The binder covered a surface of the ribosomal silencing factor RsfS, from Bacillota, where a β-sheet met a helical segment and several loops. Tryptophans and leucines made much of this patch hydrophobic, while the strands also carried acidic side chains.

Target sequence: MWMSELLQVVVNAVDDKKANQILVLDMHEVNPWIDYFVVCDAQSLRQVHAIADNAVEQAEKAGFYVDHVEGGEESDWLLVDCGSVVVHVFSADARQVYQLERLWADKIVKR

Starting minibinder, 79 residues: QKKVVKIKKEDLTKERFRRILEENFKEVIITTDDGATATVSSDGKVVMKRGDQVVEMPLDPKMPDIIFNLIISWLNQPQ

Here is the predicted structure of the unmutated complex.
Amino acid sequence: MWMSELLQVVVNAVDDKKANQILVLDMHEVNPWIDYFVVCDAQSLRQVHAIADNAVEQAEKAGFYVDHVEGGEESDWLLVDCGSVVVHVFSADARQVYQLERLWADKIVKR
Amino acid sequence: QKKVVKIKKEDLTKERFRRILEENFKEVIITTDDGATATVSSDGKVVMKRGDQVVEMPLDPKMPDIIFNLIISWLNQPQ
């Protein structure tokens, strides 16, 4: 299955840090700037941050610009803005509360 | 001195949204031509409405990029 290079880099980065329930949402129809959301979760805030940090690191090593990370040290929801790909990393509890992917369930491209 | 900011979706940028939330705001109301709205309150409530659809989320106004991405993507959904 073909994916953009940036999307593949980001998905591999979150997977390398053992992110759970990795979903890719195709946002082309609804967002003029973002091609994909990547949604995943982890059991601890330490792992949530490790996932976000690795997404930044691997995107930059592959030559992509990372605009910023949003969410503080104690946040249970981090956003990593890689331009056309935006990563949402949740704690497991926060993922159950927000269920972000349900807003765009018909946009899920993986599985 | 809290302000209510009313703005059309087409006039809103990520940077403008950040600045609005950094100021002493009460509510930001984003509207579309087709009658959809998104409201961000300073107490951390986001409400998105289109016709009978209502989505309500407790979101931290100190995290404007998460809020902006959700609102823009939701308001752009076709009916």

The binder's second helix lay across the target's strands and loops, and its fifth strand met target Tyr98 and Leu103. All structures and binding changes here were computed, not measured. Each round made replacements in the binder, starting from the running best.

## Round 1: Leu59Lys

The binder with Leu59Lys was predicted to be a weaker hit than the starting design, which was retained. Binder Leu59, in a loop, had rested against target Trp77 and Tyr98. Lysine kept Tyr98, reached target Val97 and formed a salt bridge with target Asp76, but left Trp77. Binder Pro58 also lost its backbone hydrogen bond with Tyr98. The new charge pair apparently did not repay these losses.

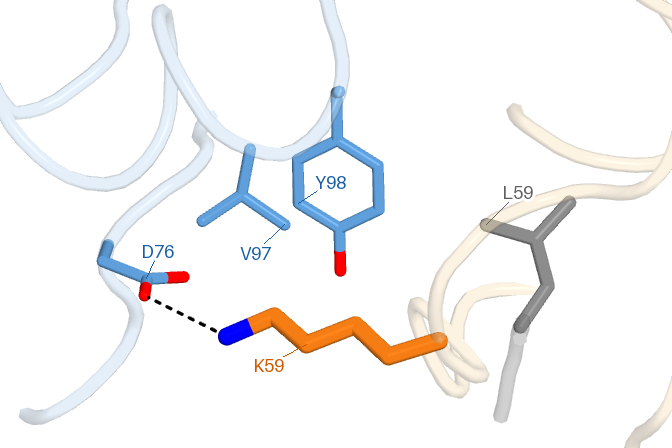
Leu59Lys, with the old binder overlaid on the new pose, showing the old side chain in gray, the new in orange and target Asp76, Val97 and Tyr98 in blue. These views use one predicted model apiece and draw its polar contacts as dashes; the text follows the consensus of the predictions, so the two can differ.

## Round 2: Met63Lys/Ile72Leu/Asn76Ile

After Met63Lys/Ile72Leu/Asn76Ile, the modelled interface was plausibly less stable, and the set was dropped. Binder loop residue Lys63 gained a hydrogen bond to target Ser75. In the second helix, however, Leu72 only grazed target Trp33, and Ile76 traded a hydrogen bond to the backbone of target Val30 for packing along the same loop. No single replacement could be blamed.

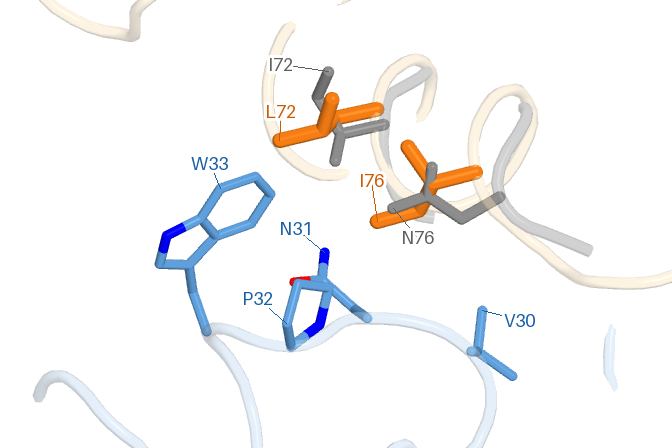
Asn76Ile and Ile72Leu beside target Val30, Asn31, Pro32 and Trp33.

## Round 3: Ile72Phe

Ile72Phe gave a likely better binder in the prediction and became the running best. Isoleucine had touched only target Trp33, whereas phenylalanine covered Pro32 as well. Aromatic rings pack well against both proline and tryptophan, which probably explained the gain.

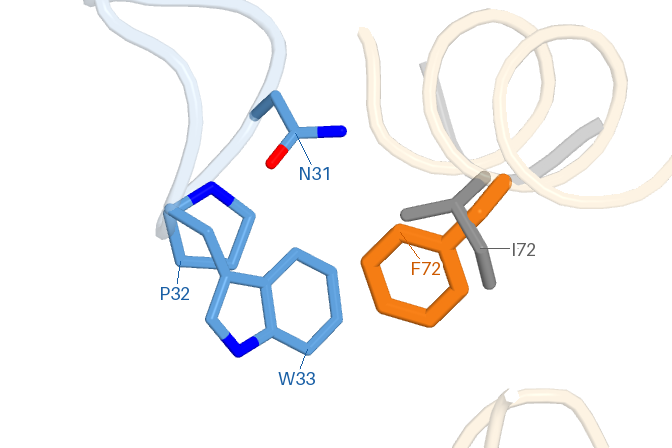
Ile72Phe beside target Asn31, Pro32 and Trp33.

## Round 4: Lys14Asn/Pro64His/Phe72Leu

Modelled with the target, the Lys14Asn/Pro64His/Phe72Leu variant seemed a much weaker binder and was discarded. Lys14, in the binder's first helix, had formed salt bridges with target Asp67 and Asp81, while binder Pro64 had only brushed target Glu70. None of the new residues held a steady contact. Losing the charge and losing the ring could both have contributed.

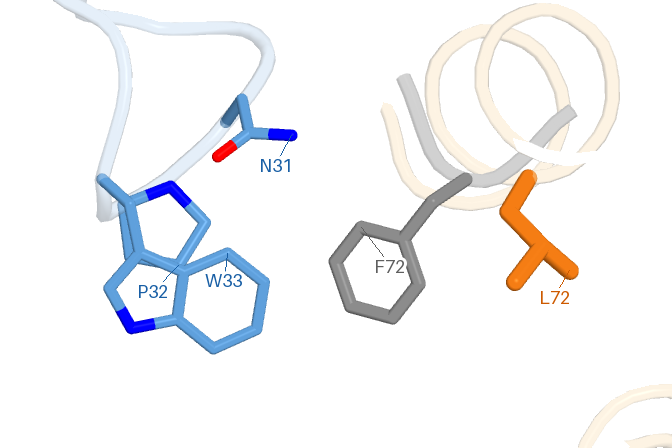
Phe72Leu with target Asn31, Pro32 and Trp33.

## Round 5: Lys14Thr/Asn76Asp

For Lys14Thr/Asn76Asp, predicted binding was greatly weakened, so the running best stood. The salt bridges of binder Lys14 disappeared again. Binder Asp76, lacking asparagine's amide donor, also gave up the hydrogen bond to the backbone of target Val30. The two effects could not be separated.

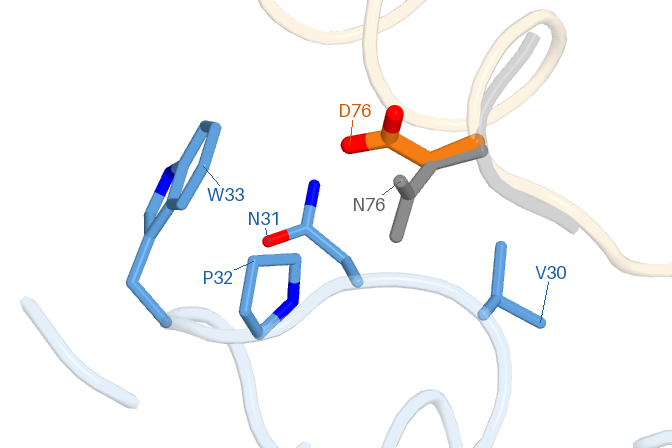
Asn76Asp near target Val30, Pro32 and Trp33.

## Round 6: Pro58Asp/Pro78Phe

With Pro58Asp/Pro78Phe, computed affinity increased, and both replacements were carried forward. Asp58, on the binder's fifth strand, kept the backbone hydrogen bond with target Tyr98 but lost proline's packing there. Near the binder's C-terminus, Pro78 had touched target Glu29, whereas Phe78 found no lasting partner. The contacts did not explain the gain.

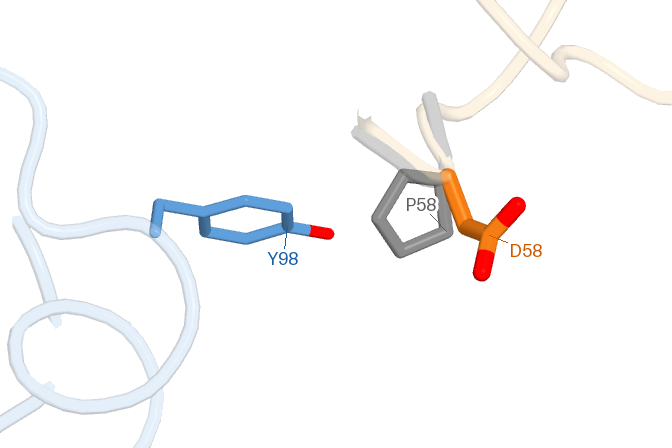
Pro58Asp beside target Tyr98.

## Round 7: Leu59Glu/Ile66Leu

The binder with Leu59Glu/Ile66Leu was predicted to be a far weaker hit than the running best and was set aside. Binder Glu59 kept target Trp77 but lost Tyr98. In the second helix, Leu66 preserved isoleucine's contacts with target Glu70, Trp77 and Leu79. As in round 1, a charge beside aromatic rings seemed unfavorable, although binder Lys14 also lost its bridge to target Asp67.

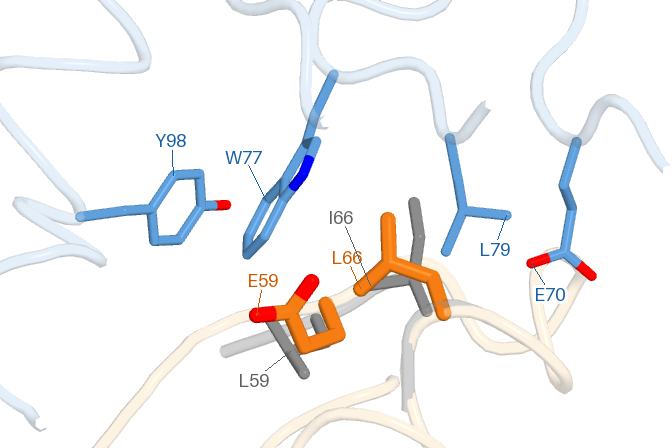
Ile66Leu and Leu59Glu with target Glu70, Trp77, Leu79 and Tyr98.

## Round 8: Asp58Thr/Ser73Leu/Trp74Phe

After Asp58Thr/Ser73Leu/Trp74Phe, the interface was expected to be much less stable, and nothing was kept. Binder Thr58 lost the backbone hydrogen bond with target Tyr98. In the second helix, Leu73 reached target Phe37 but could not reproduce serine's hydrogen bond to target Asn31, while position 74 still only skimmed target Trp104. Added hydrophobic contact perhaps failed to offset the lost bonds.

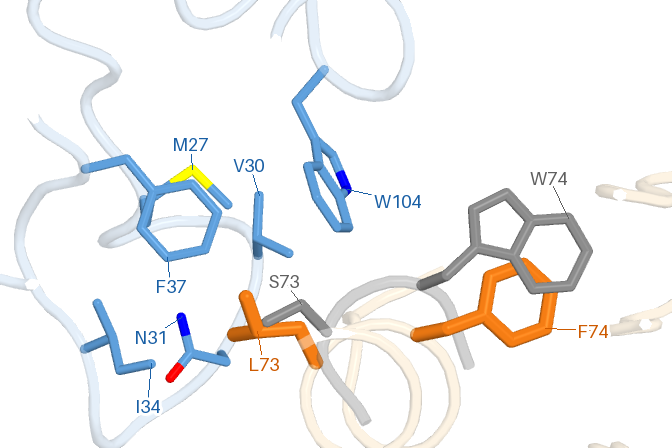
Ser73Leu and Trp74Phe with target Asn31, Phe37 and Trp104.

## Round 9: Met57Arg/Phe72Leu

Met57Arg/Phe72Leu gave a far poorer predicted binder, leaving the running best in place. On the fifth strand, Arg57 kept methionine's contact with target Leu103 and bonded to the backbone of target Tyr98, but binder Asp58 and Asn76 lost their hydrogen bonds. Binder Leu72 held target Trp33 without Pro32, so removing the ring was again a possible cause.

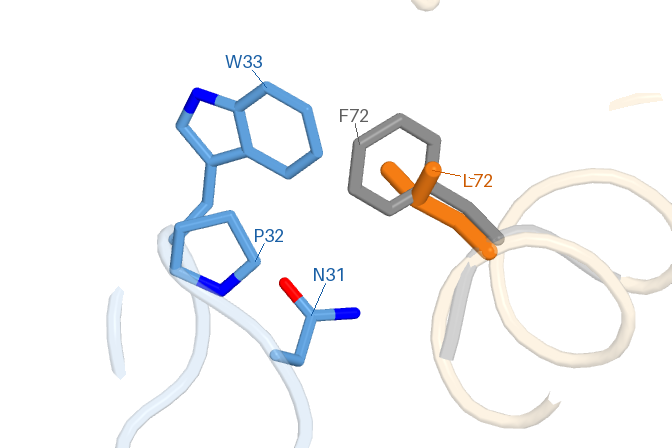
Phe72Leu near target Asn31, Pro32 and Trp33.

## Round 10: Phe72Ile

The Phe72Ile variant, modelled in the complex, appeared to bind much more weakly, and phenylalanine stayed. This reversal of round 3 kept target Trp33 and lost Pro32, with no other contact changing. It isolated position 72 and supported the idea that a ring spanning both target residues mattered.

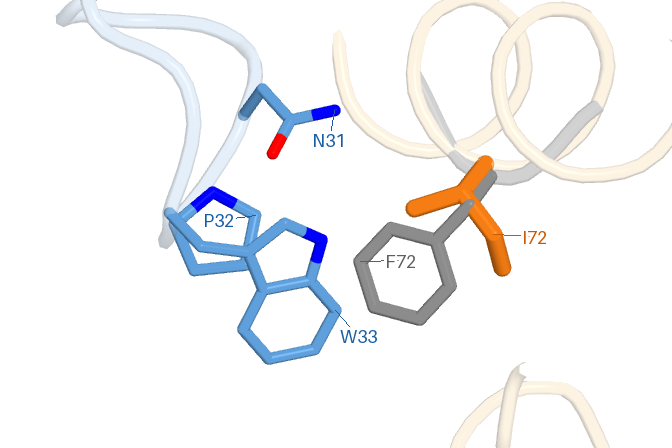
Phe72Ile beside target Asn31, Pro32 and Trp33.

## Round 11: Lys14Glu/Leu59Ser/Asn69Leu

For Lys14Glu/Leu59Ser/Asn69Leu, computed binding weakened, and the set was rejected. Binder Glu14 could not pair with the target's aspartates, and the small Ser59 lost most of leucine's packing. In the second helix, Leu69 settled against target Ile34, Phe37 and Val86, which asparagine had only grazed. That may have cushioned the losses, but it was not tested alone.

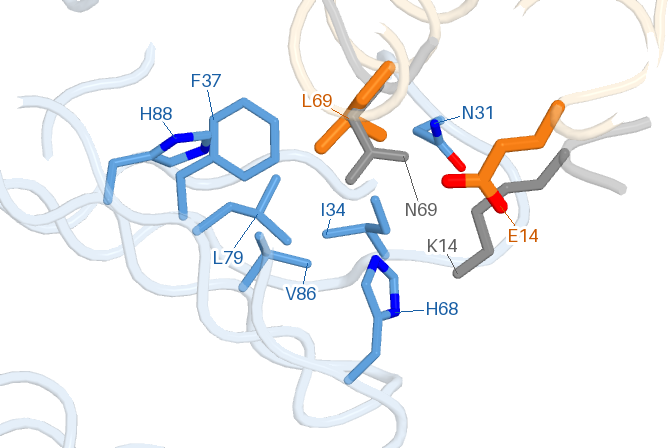
Asn69Leu and Lys14Glu with target Ile34, Phe37, His68 and Val86.

## Round 12: Met63Asp/Phe68Tyr/Asn69Tyr

With Met63Asp/Phe68Tyr/Asn69Tyr, predicted affinity roughly held, and the running best was unchanged. Binder Tyr69 lay against target Ile34, Leu79 and Val86 and hydrogen-bonded to Asp81. Meanwhile, binder Asp63 put a negative charge near target Glu70, and binder Tyr68 met target Trp33 more loosely than phenylalanine had. Gains and costs may have cancelled.

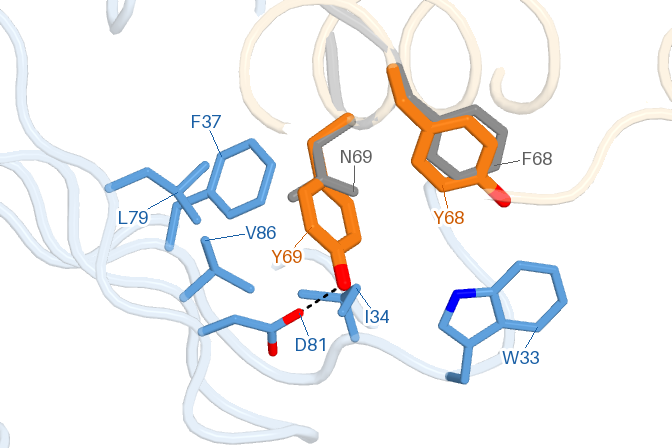
Asn69Tyr and Phe68Tyr with target Trp33, Ile34, Leu79, Asp81 and Val86.

## Round 13: Asp43Ser/Met63Leu

The binder with Asp43Ser/Met63Leu was a comparable hit in the prediction and was not adopted. Binder loop position 43 had no steady target contact in either form. Binder Leu63 kept target Glu70 and let go of Gly71, suggesting that methionine was not essential there.

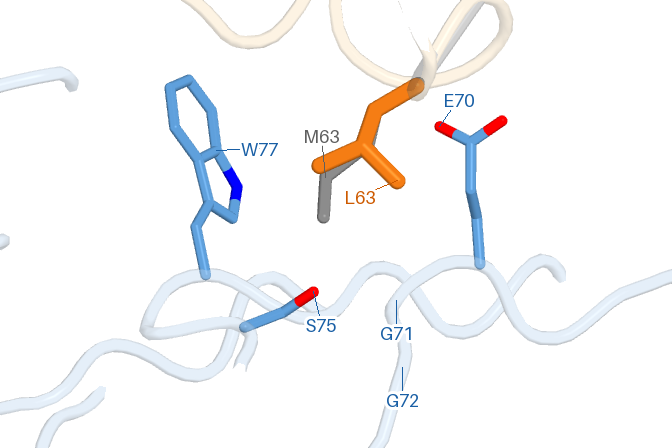
Met63Leu near target Glu70, Gly71 and Trp77.

## Round 14: Phe68Tyr/Leu70Ile/Phe72Tyr

After Phe68Tyr/Leu70Ile/Phe72Tyr, the modelled interface was plausibly more stable, and this variant became the running best. Both tyrosines preserved the second helix's aromatic contacts, Tyr68 with target Trp33 and Tyr72 with target Pro32 and Trp33. Binder Ile70 met target Trp77 and Leu100, whereas leucine had met Trp104. This repacking may have helped, but the credit belonged to the set.

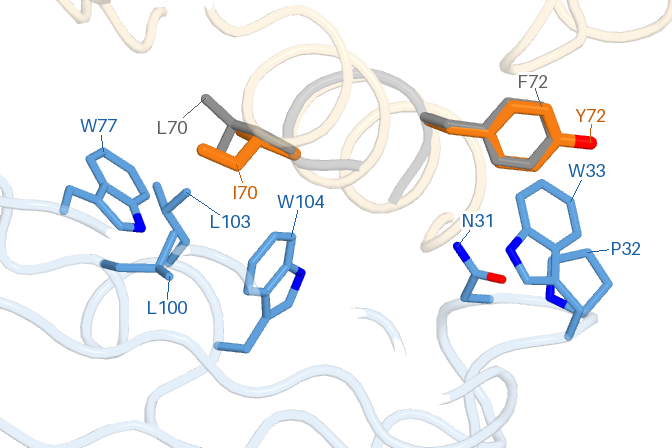
Phe72Tyr and Leu70Ile with target Pro32, Trp33, Trp77, Leu100 and Trp104.

## Round 15: Lys14Tyr/Val55Ile

Lys14Tyr/Val55Ile was expected to make a much poorer binder and was dropped. On the fifth strand, Ile55 touched target Leu103 just as valine had. Binder Tyr14 lost the salt bridges to target Asp67 and Asp81 and gained nothing, making the missing charge the likelier cause.

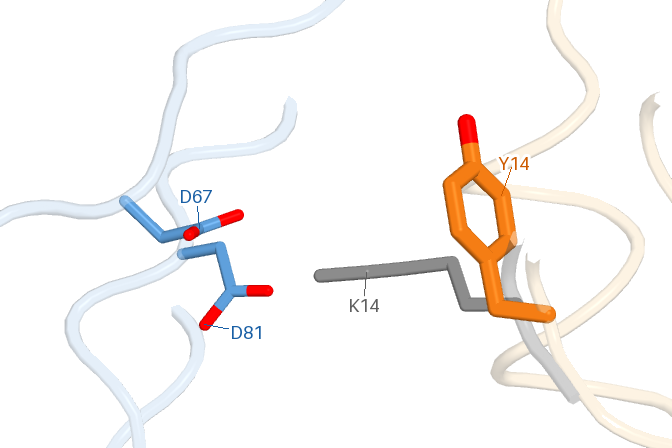
Lys14Tyr with target Asp67 and Asp81.

## Round 16: Asn69Tyr/Ser73Tyr

In the modelled complex, Asn69Tyr/Ser73Tyr seemed a far weaker binder and was not kept. Binder Tyr69 again bonded to target Asp81. Binder Tyr73 retained the hydrogen bond to target Asn31 and spread onto Met27, Val30, Ile34 and Phe37. Yet binder Tyr68 and Tyr72 lost their hold on the target's Pro32–Trp33 loop. Since Tyr69 had been tolerated in round 12, bulk at position 73, alone or with Tyr69, probably disturbed that fit.

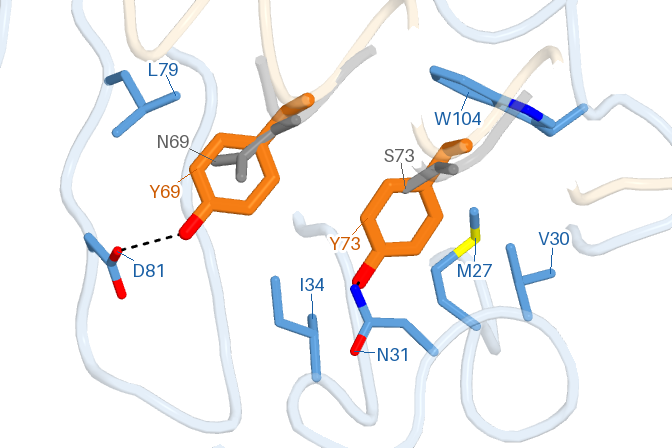
Ser73Tyr and Asn69Tyr among target Met27, Val30, Asn31, Ile34 and Asp81.

## The resulting design

The best design came from round 14 and was predicted to bind far better than the start, with a confidently modelled interface. Relative to the start, it carried Pro58Asp/Phe68Tyr/Leu70Ile/Ile72Tyr/Pro78Phe.

Final sequence: QKKVVKIKKEDLTKERFRRILEENFKEVIITTDDGATATVSSDGKVVMKRGDQVVEMDLDPKMPDIIYNIIYSWLNQFQ

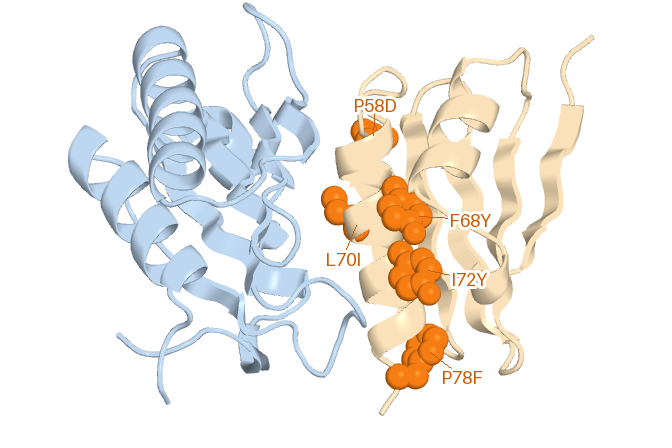
The final complex, with the target in pale blue, the binder in pale orange and side chains that differ from the start as orange spheres.

The predictions most clearly favored an aromatic ring at binder position 72, covering target Pro32 and Trp33, and leucine at 59, against target Trp77 and Tyr98. They also favored lysine at 14, opposite target Asp67 and Asp81: every variant lacking it fared worse, though each carried other replacements. Hydrophobic side chains at binder positions 66 and 70 covered the area around target Trp77, while binder Ser73, Asn76 and the backbone at 58 supplied hydrogen bonds.

The predictions disfavored a charge at binder position 59 and an aliphatic residue at 72. Less directly, they argued against bulk at 73 and against losing the hydrogen bond donor at 76. Extra contacts were generally a poor trade when they displaced these interactions.